# Antibody recognition of a bacterial DNA-binding protein

The target, a bacterial DNA-binding protein: MSKRSAALDTMPPSVLANLRALGEDLAIARKRRREPLRSWAQRIGVSEPTLIRMEKGDPSVSMGVYATALWMMGRAQVLAEIAAPEHDRGALEDAIRAAKSRSVRKRPPLYQLPSPTNGTSDVDT

The starting antibody Fv: VH: QVQLVQSGAEVKKPGASVKVSCKASGYTFTDYWMHWVRQAPGQGLEWMGYIHPKDGVTKYNEKFRGKATMTSDTSASTAYMELSSLRSDDTAVYYCARDDFVTDYLAYWGQGTTVTVSS VL: DIVMTQSPSTLSASVGDRVTITCKASQDITNQLAWYQQKPGKAPKLLISDASKLQSGVPSRFSGSGSGTEFTLTISSLQPDDFATYFCQQYLIQPSTFGQGTKLEIK

Predicted starting complex, target first:
């Protein structure tokens, strides 16, 4: 087995905390659907140990597994939007600063995220 | 087997701080989260938060944010909880407890540390 | 926060009695509920997890039932060792919360 990567060893504490929060919320979503770990893991395409690690926010679990879990709860569309250029406040601020040094332009409206949807929900409960 | 051994009772004056320790044995310390639970005299149990020793990530019950600071020392297999700016209503028994990794119920408990805050 | 309400607060019973302690959650917690026993001066001891799963070493006279918002702990034939305070805990949503406790006293 390969050793833990350097990125995992130096990950900022706030990133680890956000992953922990994401994993906990994914676990809540599964439990509210009354889904056991085995069936949920099978639907995502991972082992139960991997699902448990994801639900604990383990940063070594692939992004694809997290994305598939979001899809299971109807939230995968958020992934396409969270890094959209209109949401990059640093780049928008730099672009506005540069535009002000050349000419004044109307600032484009900030993009708003769509409301959450129920995606592909189970009808079990 | 799994044991959680806590530091001894503390008597403190208002305004002081206290650091309670919880030494773990009988399992791999970094594989499980460590929780802290408070029990005021004659009262029920209050979950204070947890730390994951592997990465140092904590989560606090908002009631105790700013009051409690949870840390750990992986080389000593020991979790710590520090209470700052002590007040008389911080008088309680403080427990460390380990979860079952898969679920958040508390399978193993330390013996408790009594912290008394009085003038 | 999810409020856990236990009833009764105090229960007097005799050895051999069947006793039931109730725990209500302020919102649906599925089966994410544990029961603990605590004797004076001691740490809580886990009895039941996931509403009904009896822990290893816990006598079979203890049982748990319920799902959603209402849960019960039952002791089928009370023994002298069972006089203690009992707490429920929800662990679905953080902060995890406990009931206020039920003190089981000898009659």
């Amino acid at each position: 087995m390969s050793k833990r990567s350097a990125a995992l060893d130096t990950m900022p504490p706030s990133v680890l905390a956000n992953l922990r929060a994401l994993g906990e919320d994914l676990a809540i979503a599964r439990k509210r659907r009354r889904e056991p770990l085995r069936s949920w893991a099978q639907r995502i395409g991972v082992s139960e140990p991997t699902l448990i690690r994801m639900e604990k926010g383990d940063p070594s679990v692939s992004m694809g597994v997290y994305a598939t879990a979001l899809w299971m709860m109807g939230r995968a569309q958020v992934l396409a939007e969270i890094a959209a250029p209109e949401h990059d406040r640093g780049a928008l601020e730099d672009a506005i600063r540069a535009a002000k040094s050349r000419s004044v332009r109307k600032r484009p409206p900030l993009y708003q995220l769509p409301s959450p949807t129920n995606g592909t929900s189970d009808v079990d409960t | 087997q799994v044991q959680l051994v806590q530091s001894g009772a503390e008597v403190k004056k208002p305004g002081a701080s206290v650091k309670v320790s919880c030494k773990a044995s009988g399992y791999t310390f970094t594989d499980y989260w460590m929780h802290w639970v408070r029990q005021a005299p004659g009262q029920g149990l209050e979950w204070m938060g947890y730390i994951h020793p592997k990465d140092g990530v904590t989560k606090y019950n908002e009631k105790f944010r700013g009051k409690a600071t949870m840390t750990s020392d992986t080389s000593a297999s020991t979790a710590y909880m520090e209470l700052s700016s002590l007040r008389s209503d911080d008088t309680a028994v403080y427990y460390c407890a380990r979860d079952d990794f898969v679920t958040d119920y508390l399978a193993y408990w330390g013996q408790g540390t009594t912290v008394t805050v009085s003038s | 926060d999810i409020v856990m309400t236990q009833s009764p607060s105090t229960l007097s019973a005799s050895v051999g009695d069947r006793v039931t302690i109730t725990c209500k959650a302020s919102q649906d917690i599925t089966n994410q509920l544990a029961w603990y026993q605590q004797k004076p001066g001691k740490a809580p001891k886990l009895l039941i997890s996931d509403a009904s799963k009896l822990q290893s070493g816990v006598p079979s006279r203890f049982s748990g039932s319920g799902s959603g918002t209402e849960f019960t702990l039952t002791i089928s034939s009370l023994q002298p060792d069972d006089f203690a305070t009992y707490f429920c805990q929800q662990y679905l949503i953080q902060p995890s919360t406990f009931g206020q406790g039920t003190k089981l006293e000898i009659k």

The site is mostly helical and rich in positive charge. The target presents basic R20, K31, R34 and K56, acidic E24, and nonpolar L16, A17, I28 and I52. Numbering runs sequentially along each chain rather than following an antibody convention.

All structures and binding effects here are computed, not measured, and may be mistaken. Each trial alters the working design, the best variant so far.

## Heavy-chain V to D at position 57

In CDR-H2, V57 rests against target L16 and A17. Calculations indicate that D here strongly disfavors complex formation. No reliable pose emerges, but placing a charge against a nonpolar patch is probably costly.

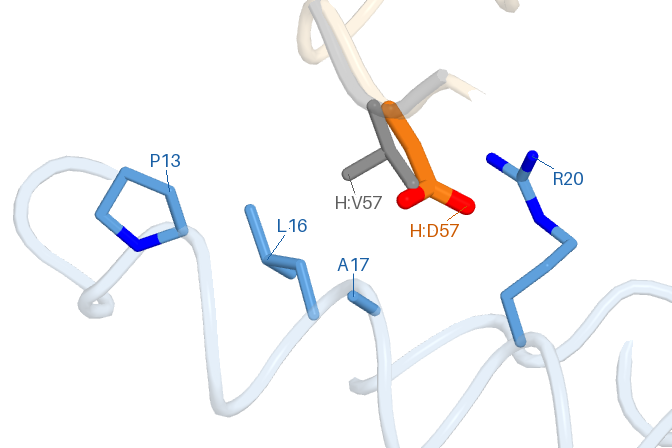
V to D at heavy-chain 57, overlaid on the earlier pose, with the old side chain gray, the new orange, and target L16, A17 and R20 blue. Dashes in these pictures mark polar contacts in a single prediction; the text follows the consensus of the predictions, so the two can differ.

## Heavy-chain D to N at position 104

D104 in CDR-H3 forms a salt bridge with target K56. Judged against the working design, the N variant's predicted hold is far looser. Its placement is uncertain, but since N is nearly the size of D, the lost charge is the likely cause.

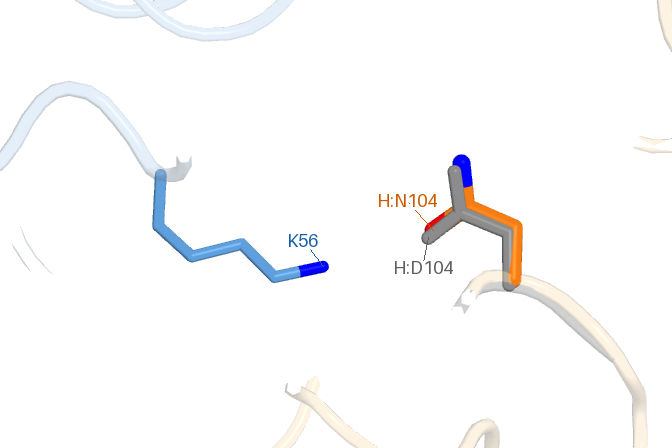
D to N at heavy-chain 104, overlaid on the earlier pose beside target K56.

## Heavy-chain V to Y at position 57

An aromatic ring replaces the valine lying against target L16 and A17. With this change, the modelled complex seems much more loosely bound. The geometry is unresolved, though the patch may lack room for a ring.

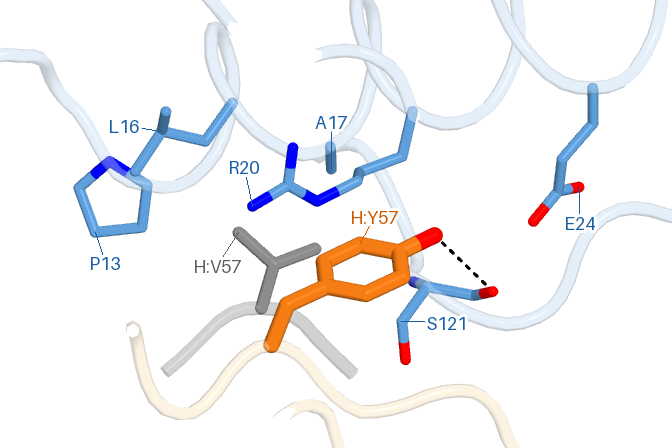
V to Y at heavy-chain 57, near target L16, A17 and R20.

## Heavy-chain W to A at position 33 and F to L at position 101

W33 in CDR-H1 lies against target R20 and K56. F101 in CDR-H3 contacts target I52, and its backbone hydrogen-bonds to K56. The double mutant is expected to bind far less avidly than the working design. No dependable pose results. Removing the large indole may leave a gap, but this trial cannot separate the changes.

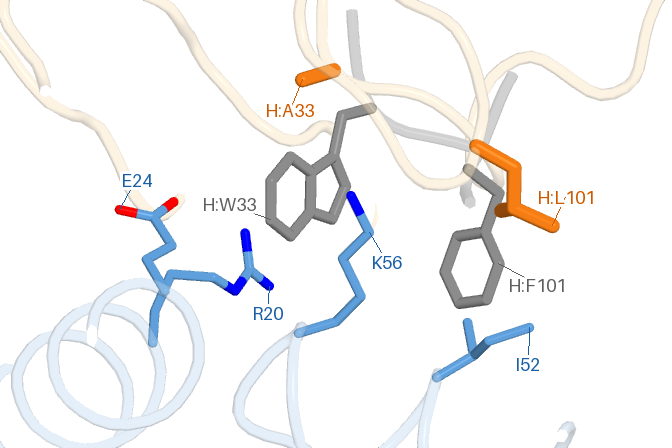
W to A at heavy-chain 33 and F to L at 101, with target R20, I52 and K56.

## Heavy-chain F to W at position 101 and T to G at position 103

Within CDR-H3, F101 meets target I52 and K56, while T103 only grazes K56. The predicted effect of these changes is to weaken binding greatly. With no trustworthy structure, crowding by tryptophan and a loop loosened by glycine are both plausible.

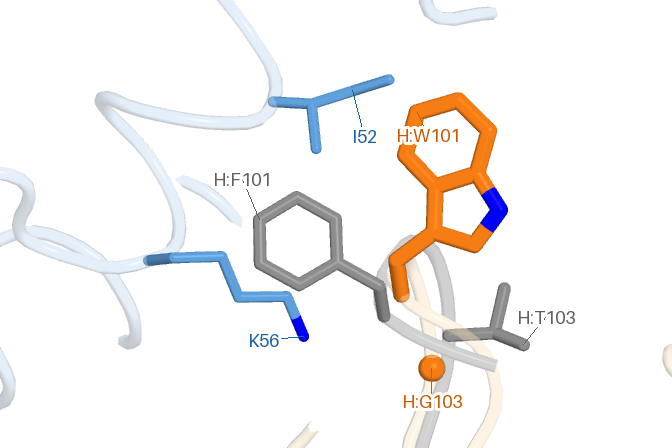
F to W at heavy-chain 101 and T to G at 103, overlaid on the earlier pose near target I52 and K56.

## Heavy-chain H to Y at position 52 and light-chain T to N at position 30

H52 in CDR-H2 leans on target R20 and hydrogen-bonds to it, and T30 in CDR-L1 contacts target R34. Calculations indicate that the pair strongly disfavors association. No clear pose shows which change is responsible, and the starting Fv remains the working design.

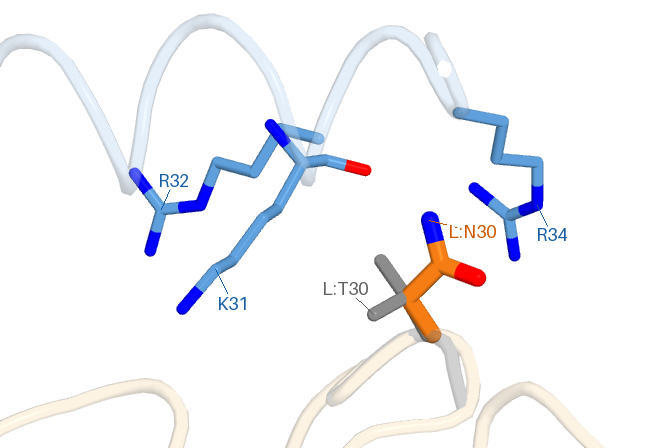
T to N at light-chain 30, overlaid on the earlier pose near target K31, R32 and R34.

## Heavy-chain W to D at position 33 and light-chain Q to F at position 94

W33 lies against target R20 and K56, while Q94 in CDR-L3 scarcely reaches target E24. Compared with the working design, this variant's computed hold is firmer, and both changes are carried forward.

D33 forms salt bridges with both R20 and K56, and F94 settles against E24. A carboxylate plausibly suits two basic neighbors better than an indole does, although the added packing by F94 may also contribute.

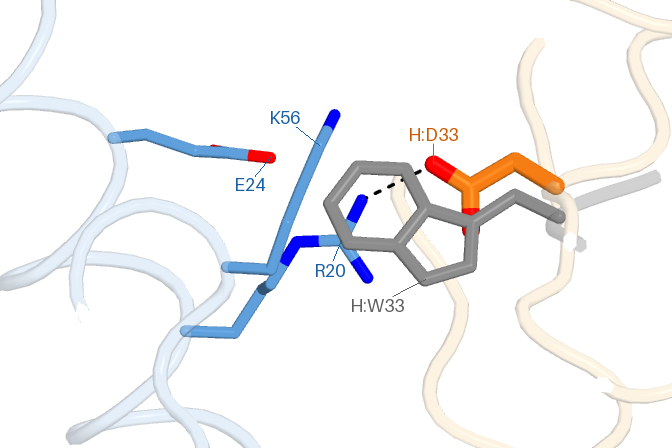
W to D at heavy-chain 33, with target R20, E24 and K56.

## Heavy-chain H to Y at position 52

In the new working design, H52 only brushes target R20. With Y here, the modelled complex seems more tightly bound, and the change is kept.

Y52 also makes little contact with R20, so the contacts do not explain the gain. The earlier loss involving Y52 could reflect either the accompanying light-chain N30 or the different surroundings, which then included heavy-chain W33.

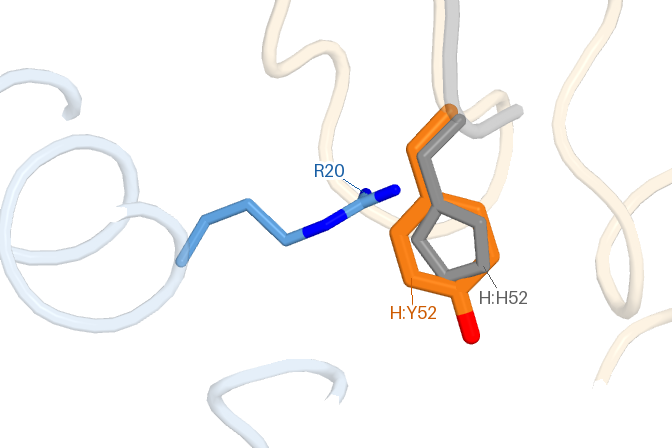
H to Y at heavy-chain 52, beside target R20.

## Heavy-chain F to S at position 101 and light-chain D to G at position 28

F101 rests on target I52, and D28 in CDR-L1 forms a salt bridge with R34 in a target loop. This mutant is expected to bind less avidly than the working design.

S101 only skims I52 and K56, G28 makes no lasting contact, and light-chain T30 loses its packing against R34. Releasing R34 and reducing nonpolar contact may both matter.

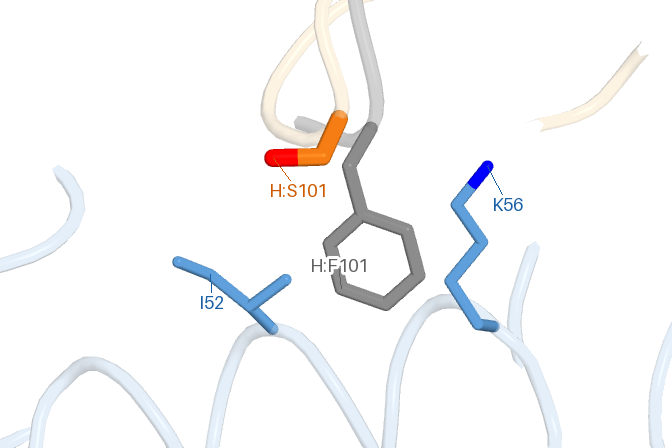
F to S at heavy-chain 101, with target I52 and K56.

## Light-chain L to Y at position 92

L92 in CDR-L3 nestles against target I28 and K31. What Y does to predicted binding is weaken it sharply. The variant cannot be placed reliably, but a longer, rigid side chain may fit poorly against this helix.

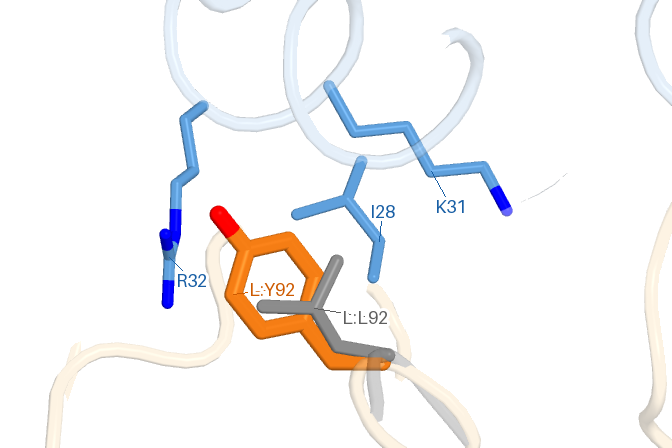
L to Y at light-chain 92, overlaid on the earlier pose near target I28, K31 and R32.

## Heavy-chain V to D at position 57 and light-chain F to Y at position 94

V57 now touches target L16, A17 and R20, and F94 lies against target E24. Calculations indicate that these changes strongly disfavor the complex. No credible pose is obtained. D57 is the likelier cause, given its earlier result alone, so the effect of the added hydroxyl on Y94 stays unknown.

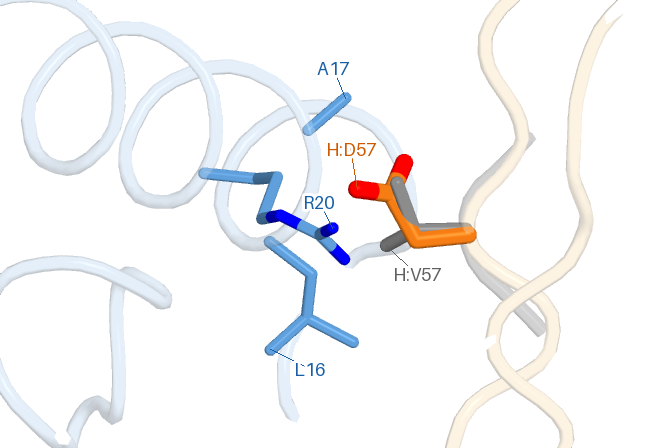
V to D at heavy-chain 57, overlaid on the earlier pose near target L16, A17 and R20.

## Heavy-chain F to L at position 101

A smaller nonpolar side chain replaces the ring resting on target I52. Judged against the working design, the variant's predicted hold is neither firmer nor looser, and the change is not adopted.

L101 only grazes I52 and K56, while heavy-chain Y52 gains packing against target K56. That new contact may offset the lost one.

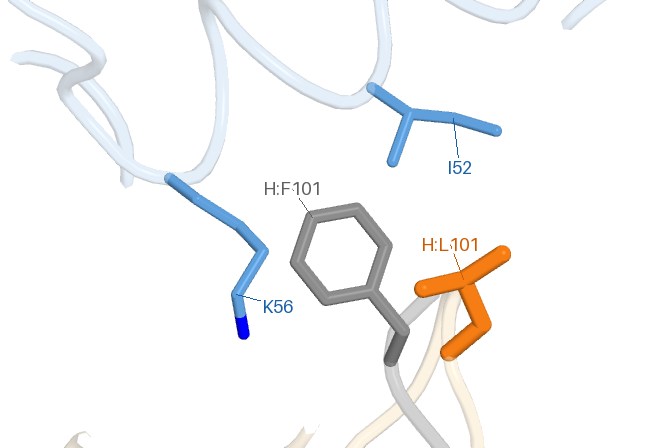
F to L at heavy-chain 101, with target I52 and K56.

## Light-chain D to Y at position 28

D28 pairs with the positive charge of target R34. With Y in its place, the computed complex seems far more loosely bound. Its arrangement is uncertain. Loss of the salt bridge would fit both this result and the earlier G28 variant, and bulk may add a penalty.

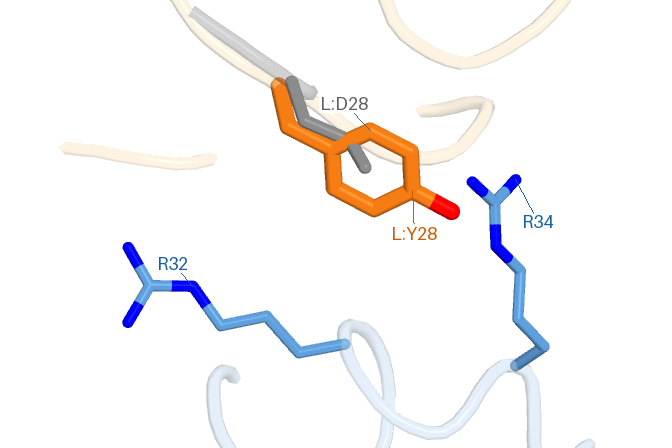
D to Y at light-chain 28, overlaid on the earlier pose near target R32 and R34.

## Heavy-chain F to L at position 101 and T to D at position 103

F101 contacts target I52, whereas T103 has no consistent partner. The double mutant is predicted to bind more avidly than the working design, and both changes are retained.

D103 forms a salt bridge with target K31. As before, L101 makes only glancing contacts and heavy-chain Y52 meets target K56. Because L101 alone is neutral, the gain probably comes from D103 engaging K31.

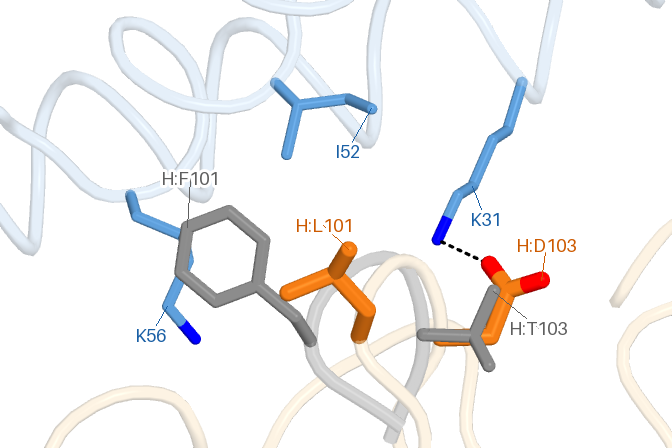
F to L at heavy-chain 101 and T to D at 103, with target K31, I52 and K56.

## Heavy-chain Y to T at position 50

Y50 in CDR-H2 lies along target R20 and hydrogen-bonds to both R20 and E24. The computed effect of T here is to weaken binding greatly.

T50 makes no sustained contact, probably because its hydroxyl cannot reach as far. New packing of heavy-chain Y52 against target R20, and of heavy-chain D55 against target L16, apparently does not compensate.

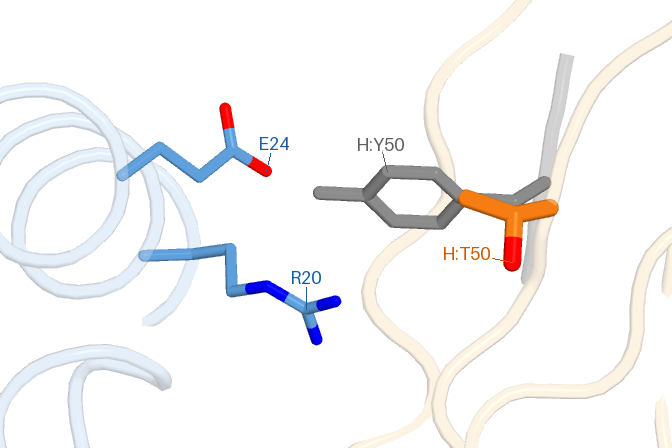
Y to T at heavy-chain 50, with target R20 and E24.

## Heavy-chain D to Q at position 103

D103 holds target K31 through a salt bridge. Calculations indicate that Q here is about neutral toward complex formation, so D103 stays. Q103 hydrogen-bonds to the same lysine, suggesting that a polar partner suffices even without a charge.

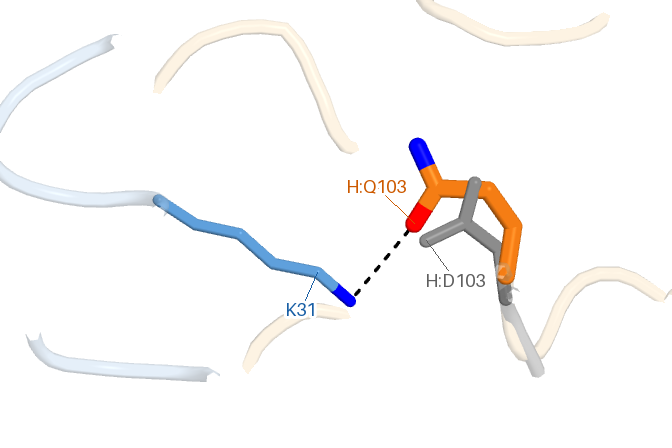
D to Q at heavy-chain 103, beside target K31.

## The resulting design

The best design overall: VH: QVQLVQSGAEVKKPGASVKVSCKASGYTFTDYDMHWVRQAPGQGLEWMGYIYPKDGVTKYNEKFRGKATMTSDTSASTAYMELSSLRSDDTAVYYCARDDLVDDYLAYWGQGTTVTVSS VL: DIVMTQSPSTLSASVGDRVTITCKASQDITNQLAWYQQKPGKAPKLLISDASKLQSGVPSRFSGSGSGTEFTLTISSLQPDDFATYFCQQYLIFPSTFGQGTKLEIK

Its heavy-chain changes are W to D at position 33, H to Y at 52, F to L at 101 and T to D at 103. Its light-chain change is Q to F at position 94. It is predicted to bind far better than the starting Fv, and its interface is modelled with confidence.

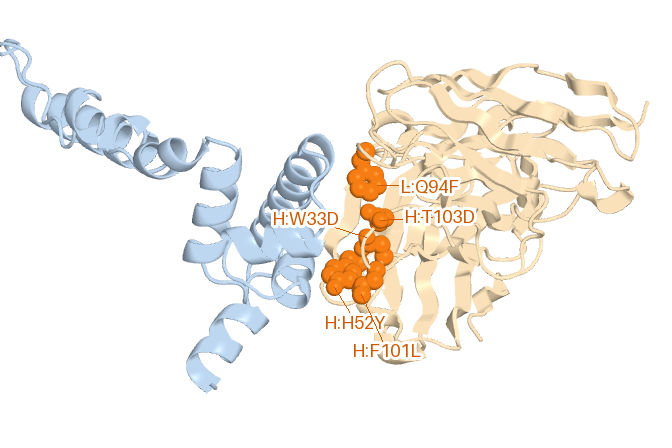
The whole final complex, with the target pale blue, the binder pale orange and the side chains that differ from the start as orange spheres.

## What this target wants from a binder

The predictions favor acidic or polar partners for the target's basic side chains: heavy-chain D33 for R20 and K56, light-chain D28 for R34, and heavy-chain D or Q at 103 for K31. Heavy-chain D104 is preferred over N in the starting Fv, although its salt bridge is not among the final contacts.

Around target R20, E24 and K56, they favor aromatic residues, namely heavy-chain Y50 and Y52 and perhaps light-chain F94, which is never tested alone. Heavy-chain K59 pairs with target E24 and light-chain Q32 hydrogen-bonds to target K31, but neither is varied.

Aliphatic side chains are favored at heavy-chain 57 and light-chain 92, while heavy-chain 101 accepts F or L. The predictions argue against an acid or a large ring at heavy-chain 57, tyrosine at light-chain 92, shortening heavy-chain Y50, and giving up the acid at light-chain 28.